Reading the interface of a helical minibinder against structural protein P5

Target, structural protein P5 from Acetobacteraceae (possibly a single domain of it): MTMPQTPTRPPRGIRNNNPGNLNFAHQPGAMLEPAGPGITPRFAHFSTSEAGLMALRDQLCRYMVRDRLDTVACIISQWAPPAENDTRRYIDTVAQVLGVTPDTVLGPPTATLLASLMEAIIHYENGQNPYGRLVAQVAAALPALRQTPAT

Starting binder, a 71-residue miniprotein: MSKKLKKARKKFVDLFDELMELRRQASENPDDPKLQKKLKKKMIKTLKKQFKVEKKIVKYSAEDKARKAAQ

Here is the predicted structure of the unmutated complex.
């Protein structure tokens, strides 16, 4: 949450090309973020915006397919664990953007769902979404690993 | 990448841009219930179009992959 009074440097997620604020886990195109004064680095830094968006997309797919998290409440609780006071607000905000309740079953991770979910998470995490159409481009390019039977 | 797949992906992105504009208008006008209802109807239509285009993307992607595997 940045202060609105003066222009500041971009939020950490934007600076890292990591708009989902993913922890570093050797994702394609990722390095550990640079160390700062008094900070132990933990987040990924991606060399391009596209790589960071792909990592966000792929993590959401893993939650929905592998981990079988099928509601906004479940996905965001895993994404931003309840140990932080903001998890309920985060859940409610994302659900409102999607036009669903926190407990609505979302169905499979289609490109349509992923684009909207990615947008909502990016905006919440960073206070902005500077990527615009690139979000949809990355979602629409989802590789074969998410291919379910077309029928 | 085939022409059909490129065209379908472009259409998907164009529809996403439309959806984002509709969401922006809804957020800027929270106290106008007639507009909210109109925008909700438009958002639903746009989402339905996105799903339809996505089915084409999935189909054309599978066709392109099968073609490359045969090379």
């Amino acid at each position: 949450m940045t202060m609105p009074q003066t222009p500041t440097r971009p939020p950490r997620g934007i600076r890292n090309n990591n708009p989902g604020n993913l922890n570093f886990a050797h994702q394609p195109g990722a390095m550990l973020e640079p160390a700062g004064p008094g900070i132990t680095p933990r987040f990924a830094h991606f060399s391009t915006s596209e790589a960071g968006l792909m990592a966000l997309r792929d993590q959401l797919c893993r939650y929905m397919v592998r981990d079988r998290l099928d509601t906004v409440a479940c996905i965001i609780s895993q994404w931003a664990p309840p140990a932080e006071n903001d998890t309920r607000r985060y859940i409610d905000t994302v659900a409102q953007v999607l036009g669903v309740t926190p407990d609505t079953v979302l169905g499979p991770p289609t490109a349509t769902l992923l684009a909207s979910l990615m947008e909502a998470i990016i905006h919440y995490e960073n206070g902005q979404n500077p990527y615009g159409r690139l979000v949809a481009q990355v979602a629409a390019a989802l590789p074969a690993l998410r291919q379910t039977p077309a029928t | 990448m085939s022409k059909k797949l490129k065209k379908a992906r472009k259409k998907f992105v164009d529809l996403f841009d439309e959806l984002m504009e509709l969401r922006r208008q809804a957020s800027e006008n929270p106290d106008d219930p007639k507009l909210q209802k109109k925008l909700k109807k438009k958002m639903i239509k746009t989402l339905k179009k996105q799903f339809k285009v996505e089915k084409k993307i999935v189909k054309y992607s599978a066709e392109d992959k099968a073609r490359k595997a045969a090379q």

The site was a mostly helical patch of the target, where small residues (A111, T112, A115, S116, A136, A140, A141) lay alongside the charged E119 and R133. The binder's first helix presented R9, F12, V13, D14, F16, M20 and R23 to it. Its second helix brought Q50, F51 and E54 up to the target's T110 to T112.

Every structure and binding effect here was computed, and none was measured. Each round mutated the best binder so far, called the parent, and was judged against it.

1. Binding after Q50I was predicted to improve. Q50, on the binder's second helix, had rested against the target's T112, whereas isoleucine only grazed it. Elsewhere, binder F16 lost touch with target V135, and binder E54 lost its packing on T110 and its hydrogen bond to the A111 backbone. These losses did not explain the gain, though isoleucine may simply have suited a sheltered position better than a polar amide. Q50I was carried forward.

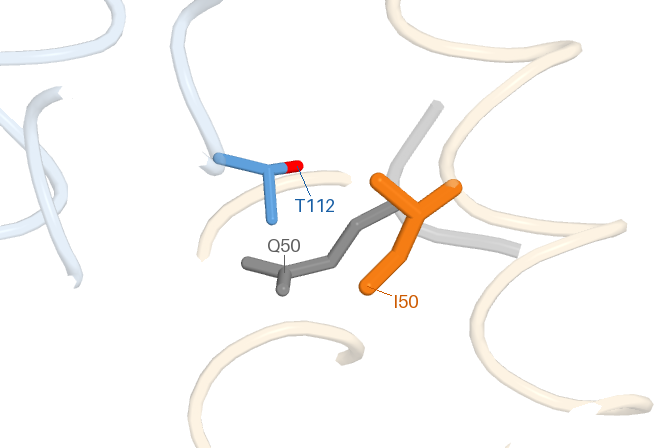
Q50I beside target T112, with the old side chain in gray, the new one in orange and target residues in blue. The close-ups each come from a single predicted structure, whose polar contacts are dashed; some don't hold up in repeat predictions, and the text doesn't count them.

2. One would expect K10N/D17A, both on the first helix, to bind more tightly than the parent. K10 had made no steady target contact, and asparagine just brushed the target's R133. D17 had packed against R133 and formed a salt bridge with it, and alanine gave up both. Exposed salt bridges often earn little once the cost of shedding water is paid, so this one may have been dispensable. Neither mutation was tested alone, and both joined the parent.

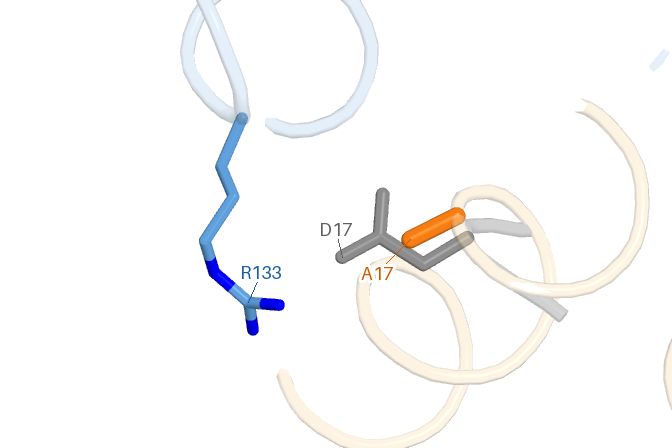
D17A shown with target R133.

3. Mutant R9I had about the same predicted binding as the parent. The arginine had lain against the target's A140 and A141 and donated a hydrogen bond to the A140 backbone. Isoleucine kept only the packing on A140, which suggested that a nonpolar contact there could do the job. The parent stayed as it was.

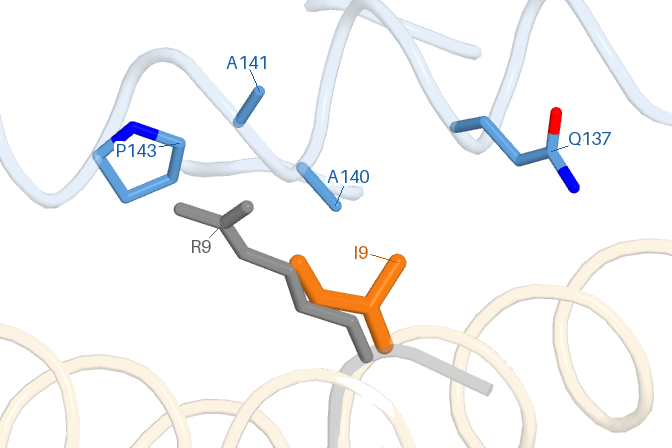
R9I near target Q137, A140, A141 and P143.

4. It seemed from the model that F12W was strongly unfavorable to binding. F12, on the first helix, had sat among the target's A111, T112, A136 and A140. Tryptophan kept those neighbors, reached A115 and hydrogen bonded to T112, while binder F16 also came against T112. The added contacts did not account for the drop. Possibly the larger indole fitted awkwardly into a space suited to a phenyl ring. The mutation was dropped.

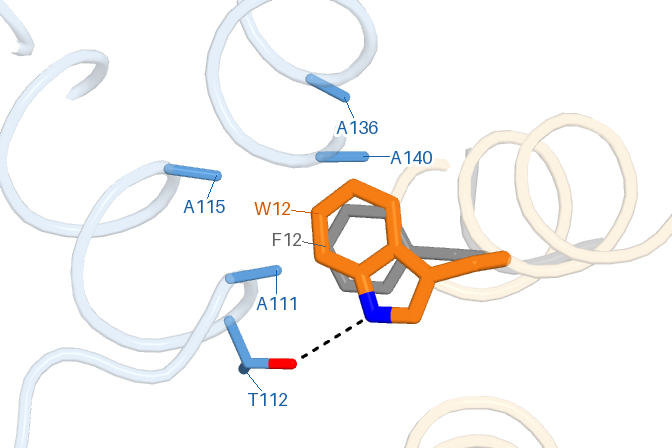
F12W among target A111, T112, A115, A136 and A140.

5. Binding was modelled for F12A, which hurt it severely. The variant could not be placed on the target with confidence, so there were no new contacts to read. A methyl group presumably left bare the alanine-rich surface that the ring had covered. With both a larger and a smaller residue faring badly, fit looked important here, and F12 stayed.

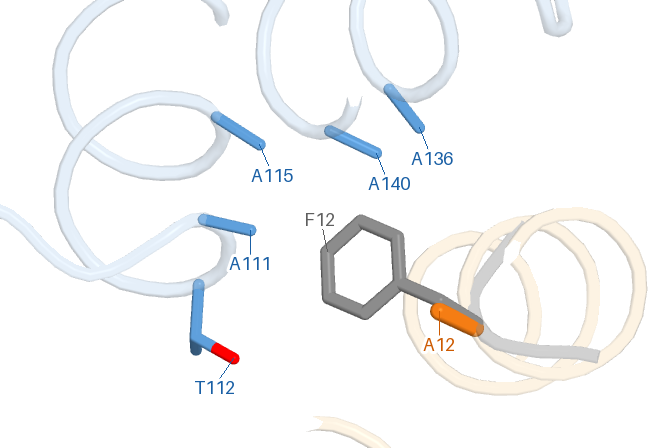
F12A laid onto the parent's pose, with target A111, T112, A115, A136 and A140.

6. Binding after V13R/R23I was predicted to fall sharply, and no reliable complex emerged. In the parent, V13 had packed against the target's R133, A136 and Q137, while R23, farther along the same helix, had hydrogen bonded to S116 and the V97 backbone. Arginine at 13 would bring positive charge beside R133, and isoleucine at 23 could make neither hydrogen bond. Either change could have contributed, and the pair was discarded.

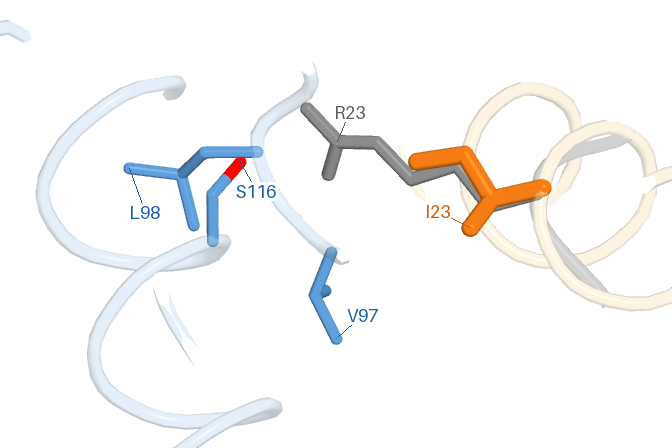
R23I laid onto the parent's pose, with target V97, L98 and S116.

7. One would expect the V58D variant to bind about as tightly as the parent. V58, on the second helix, had no consistent contact with the target. Aspartate picked up a hydrogen bond to the backbone of the target's A144, while binder R9 lost its bond to the A140 backbone. The two changes may have offset each other, or both bonds may have been worth little. V58 was retained.

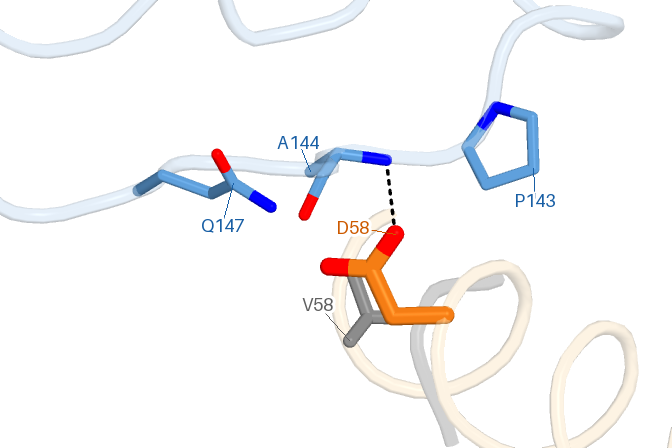
V58D near target P143, A144 and Q147.

8. Mutant F16H showed diminished binding in the prediction. F16, one helical turn from F12, had covered the target's A115, S116, E119 and A136. Histidine still touched the alanines and hydrogen bonded to E119, but it no longer packed against S116 or E119. The new bond apparently did not repay the loss of a larger, more hydrophobic ring, so F16 was kept.

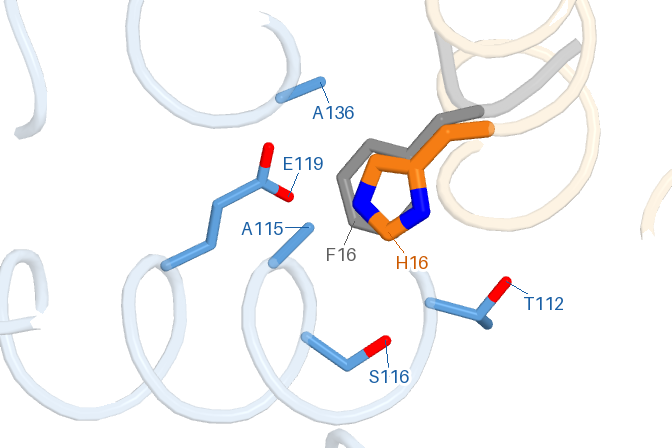
F16H with target T112, A115, S116, E119 and A136.

9. It seemed that F16V, placed in the parent, was very unfavorable to predicted binding, and the model found no convincing way to dock it. Valine is hydrophobic but short, so it probably could not span the surface from A115 to A136 and out to E119. The milder loss with histidine suggested that a ring's reach and flat shape mattered along with its nonpolar character. The parent was unchanged.

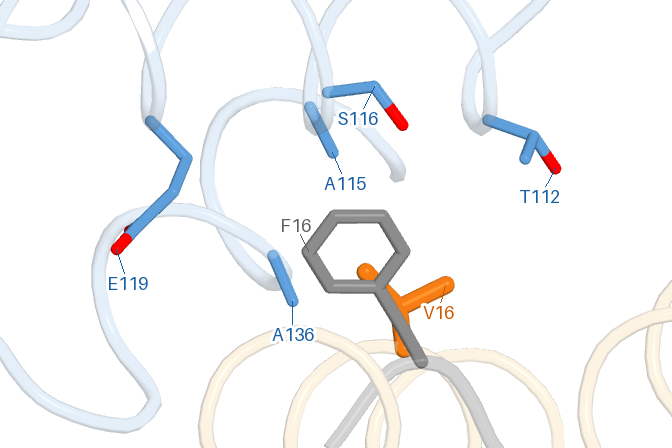
F16V with target T112, A115, S116, E119 and A136.

10. Binding was computed for V13K/F16S, which hurt it badly and left the binding mode uncertain. Serine removed the ring that had covered the target's A115 and A136, and lysine put a positive charge where valine had packed beside R133. Given the F16V result, the serine might have been enough to cause this, so the round said little about lysine itself. Neither mutation was kept.

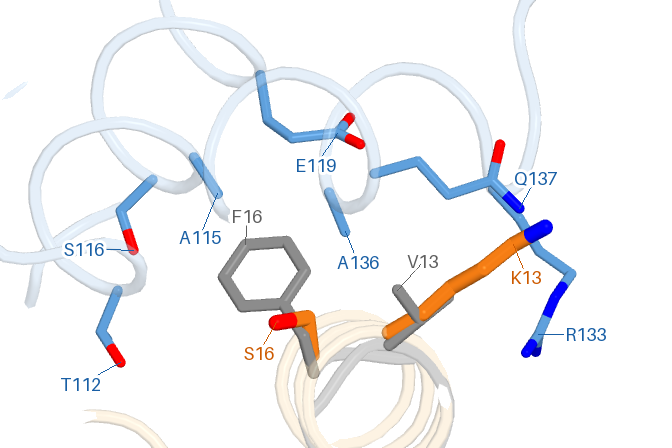
V13K/F16S laid onto the parent's pose, with target T112, A115, S116, E119, R133, A136 and Q137.

11. Binding after R23I alone was predicted to be reduced. Isoleucine packed on the target's V97 but lacked the arginine's hydrogen bonds to S116 and the V97 backbone. Binder F16 also lost contact with S116. On the second helix, I50 settled against T112 and E54 gained hydrogen bonds to T110 and the A111 backbone, evidently without making up the difference. The loss was smaller than in round 6, which implied that V13R had added damage there. R23 stayed.

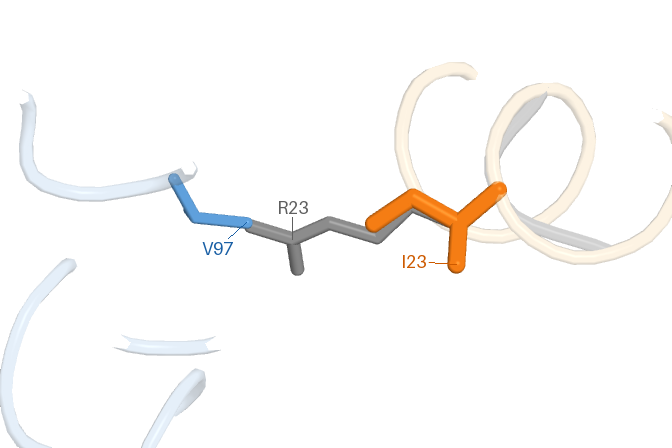
R23I beside target V97, with the old binder laid onto the new pose.

12. One would expect F12V to bind far more weakly than the parent. As with alanine, the model gave no trustworthy complex. A short, branched side chain probably could not bridge from the target's A111 and T112 across to A136 and A140 as the ring had. The mutation was rejected.

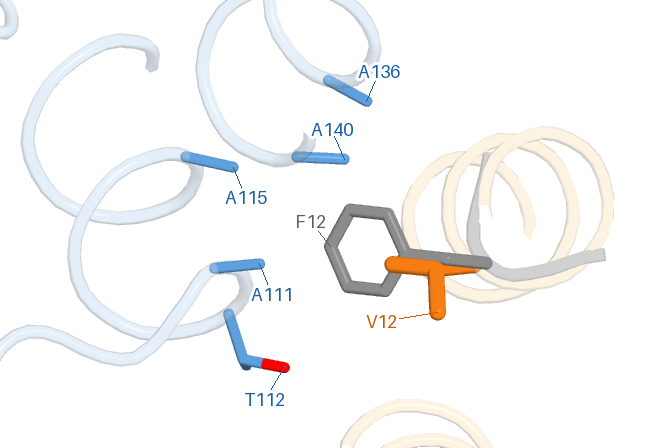
F12V laid onto the parent's pose, with target A111, T112, A115, A136 and A140.

13. Mutant R9I/S27I/F51R had enhanced predicted binding. I9 again kept only the packing on the target's A140. S27, toward the end of the first helix, had no steady partner, whereas isoleucine packed against the target's Q96 and V97, extending the interface beyond R23. Position 51 made no lasting target contact in this parent or as arginine. Since R9I alone had been neutral, the new I27 packing was a plausible source of the gain, but no variant separated it from F51R. All three mutations entered the parent.

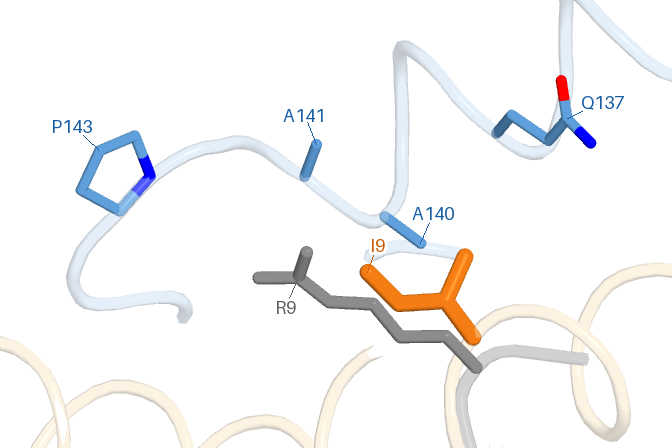
R9I near target Q137, A140, A141 and P143.

14. It seemed that L19V/I27T/E54D was highly unfavorable to modelled binding. L19, on the first helix, lost its faint contact with the target's T112 on becoming valine, and threonine at 27 gave up the packing on Q96 and V97. E54 had hydrogen bonded to both the side chain and the backbone of T112, while the shorter aspartate kept only the side-chain bond. Valine and threonine are also modest helix formers. The damage could not be assigned to any one mutation, and none was retained.

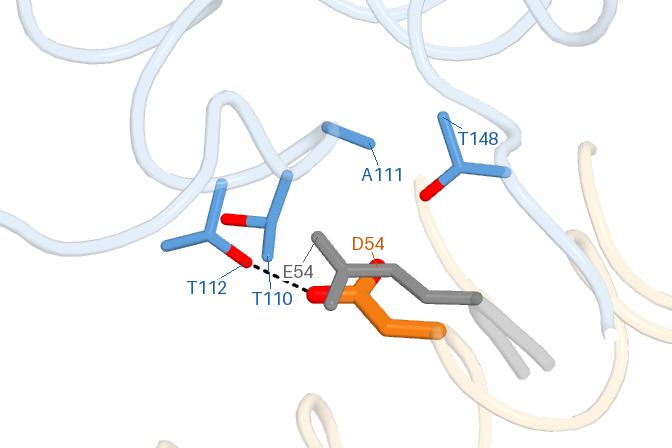
E54D with target T110, A111, T112 and T148.

15. Binding was modelled for I9V/F12V/L47A, which hurt it greatly, leaving no dependable placement on the target. All three mutations shrank hydrophobic side chains: I9 had lain on the target's A140, F12 on the patch around A111 and A136, and L47 had just skimmed T112. F12V had already caused a similar collapse in the previous parent, so the other two could not be judged. The parent stood.

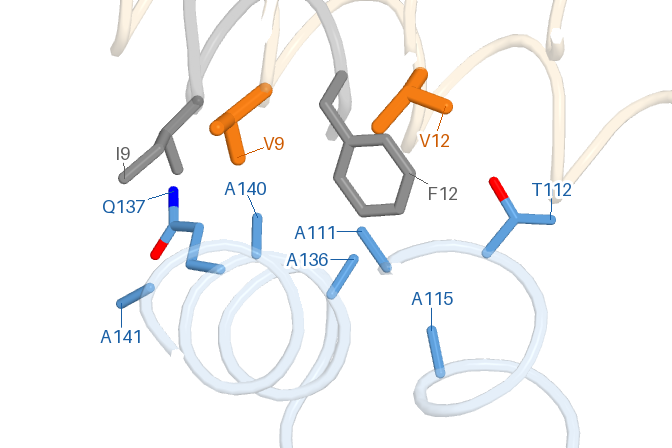
I9V and F12V with target A111, T112, A115, A136, Q137, A140 and A141.

16. Binding after F12I was predicted to drop steeply, again without a credible docked structure. Isoleucine is strongly hydrophobic, but it branches close to the backbone and has no flat face to lay against the target's A111, T112, A136 and A140. Together with the tryptophan, alanine and valine results, this pointed to a need for phenylalanine's particular size and shape. F12 was kept.

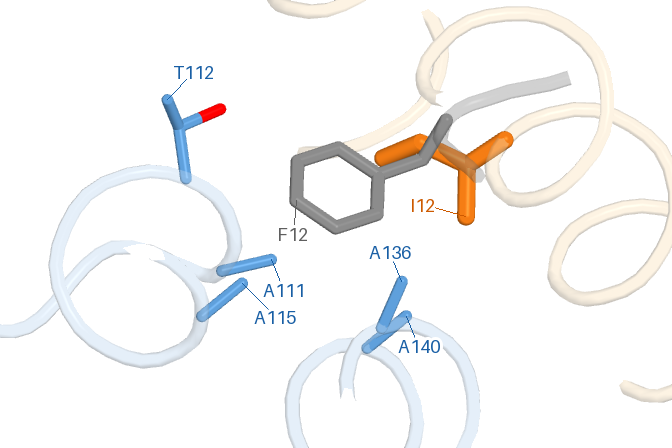
F12I among target A111, T112, A115, A136 and A140.

The best design was the one from round 13, carrying R9I/K10N/D17A/S27I/Q50I/F51R. It was predicted to bind far better than the starting binder, with a confidently modelled interface.

Final binder: MSKKLKKAINKFVDLFAELMELRRQAIENPDDPKLQKKLKKKMIKTLKKIRKVEKKIVKYSAEDKARKAAQ

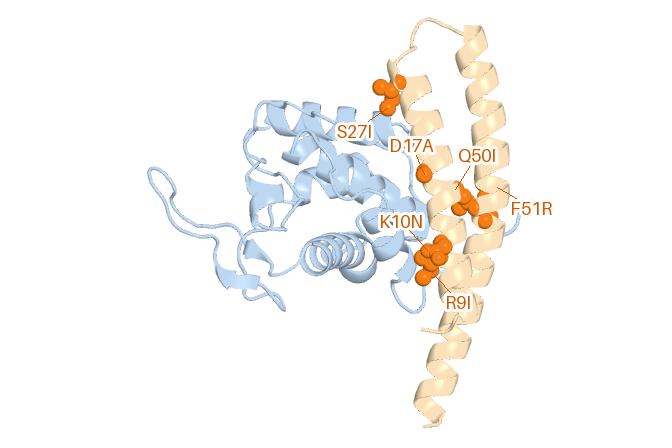
The whole final complex, with the target in pale blue, the binder in pale orange and side chains that differ from the start as orange spheres.

For this target, the predictions favored two phenylalanines on one face of a helix: F12 over the target's A111, T112, A136 and A140, and F16 over A115, S116, E119 and A136. Every replacement tried at either position, whether smaller, larger or more polar, weakened predicted binding. Between them, the favored designs kept a compact, nonpolar V13 against R133, A136 and Q137. Positive charge there looked best avoided, though it was only tried in combination.

Around that core, the predictions favored arginine at binder position 23 to hydrogen bond with S116 and the V97 backbone. With less certainty, they favored isoleucine at 27 against Q96 and V97, and glutamate at 54 to reach T112. Isoleucine was preferred to glutamine at 50, and position 9 accepted arginine or isoleucine. The binder's D14 salt bridge to R133 and M20 packing on E119 were present in the starting and final designs but were never tested. The main thing to avoid was trading well-fitted packing for an extra hydrogen bond, as the new bonds from W12, H16 and D58 brought no predicted gain.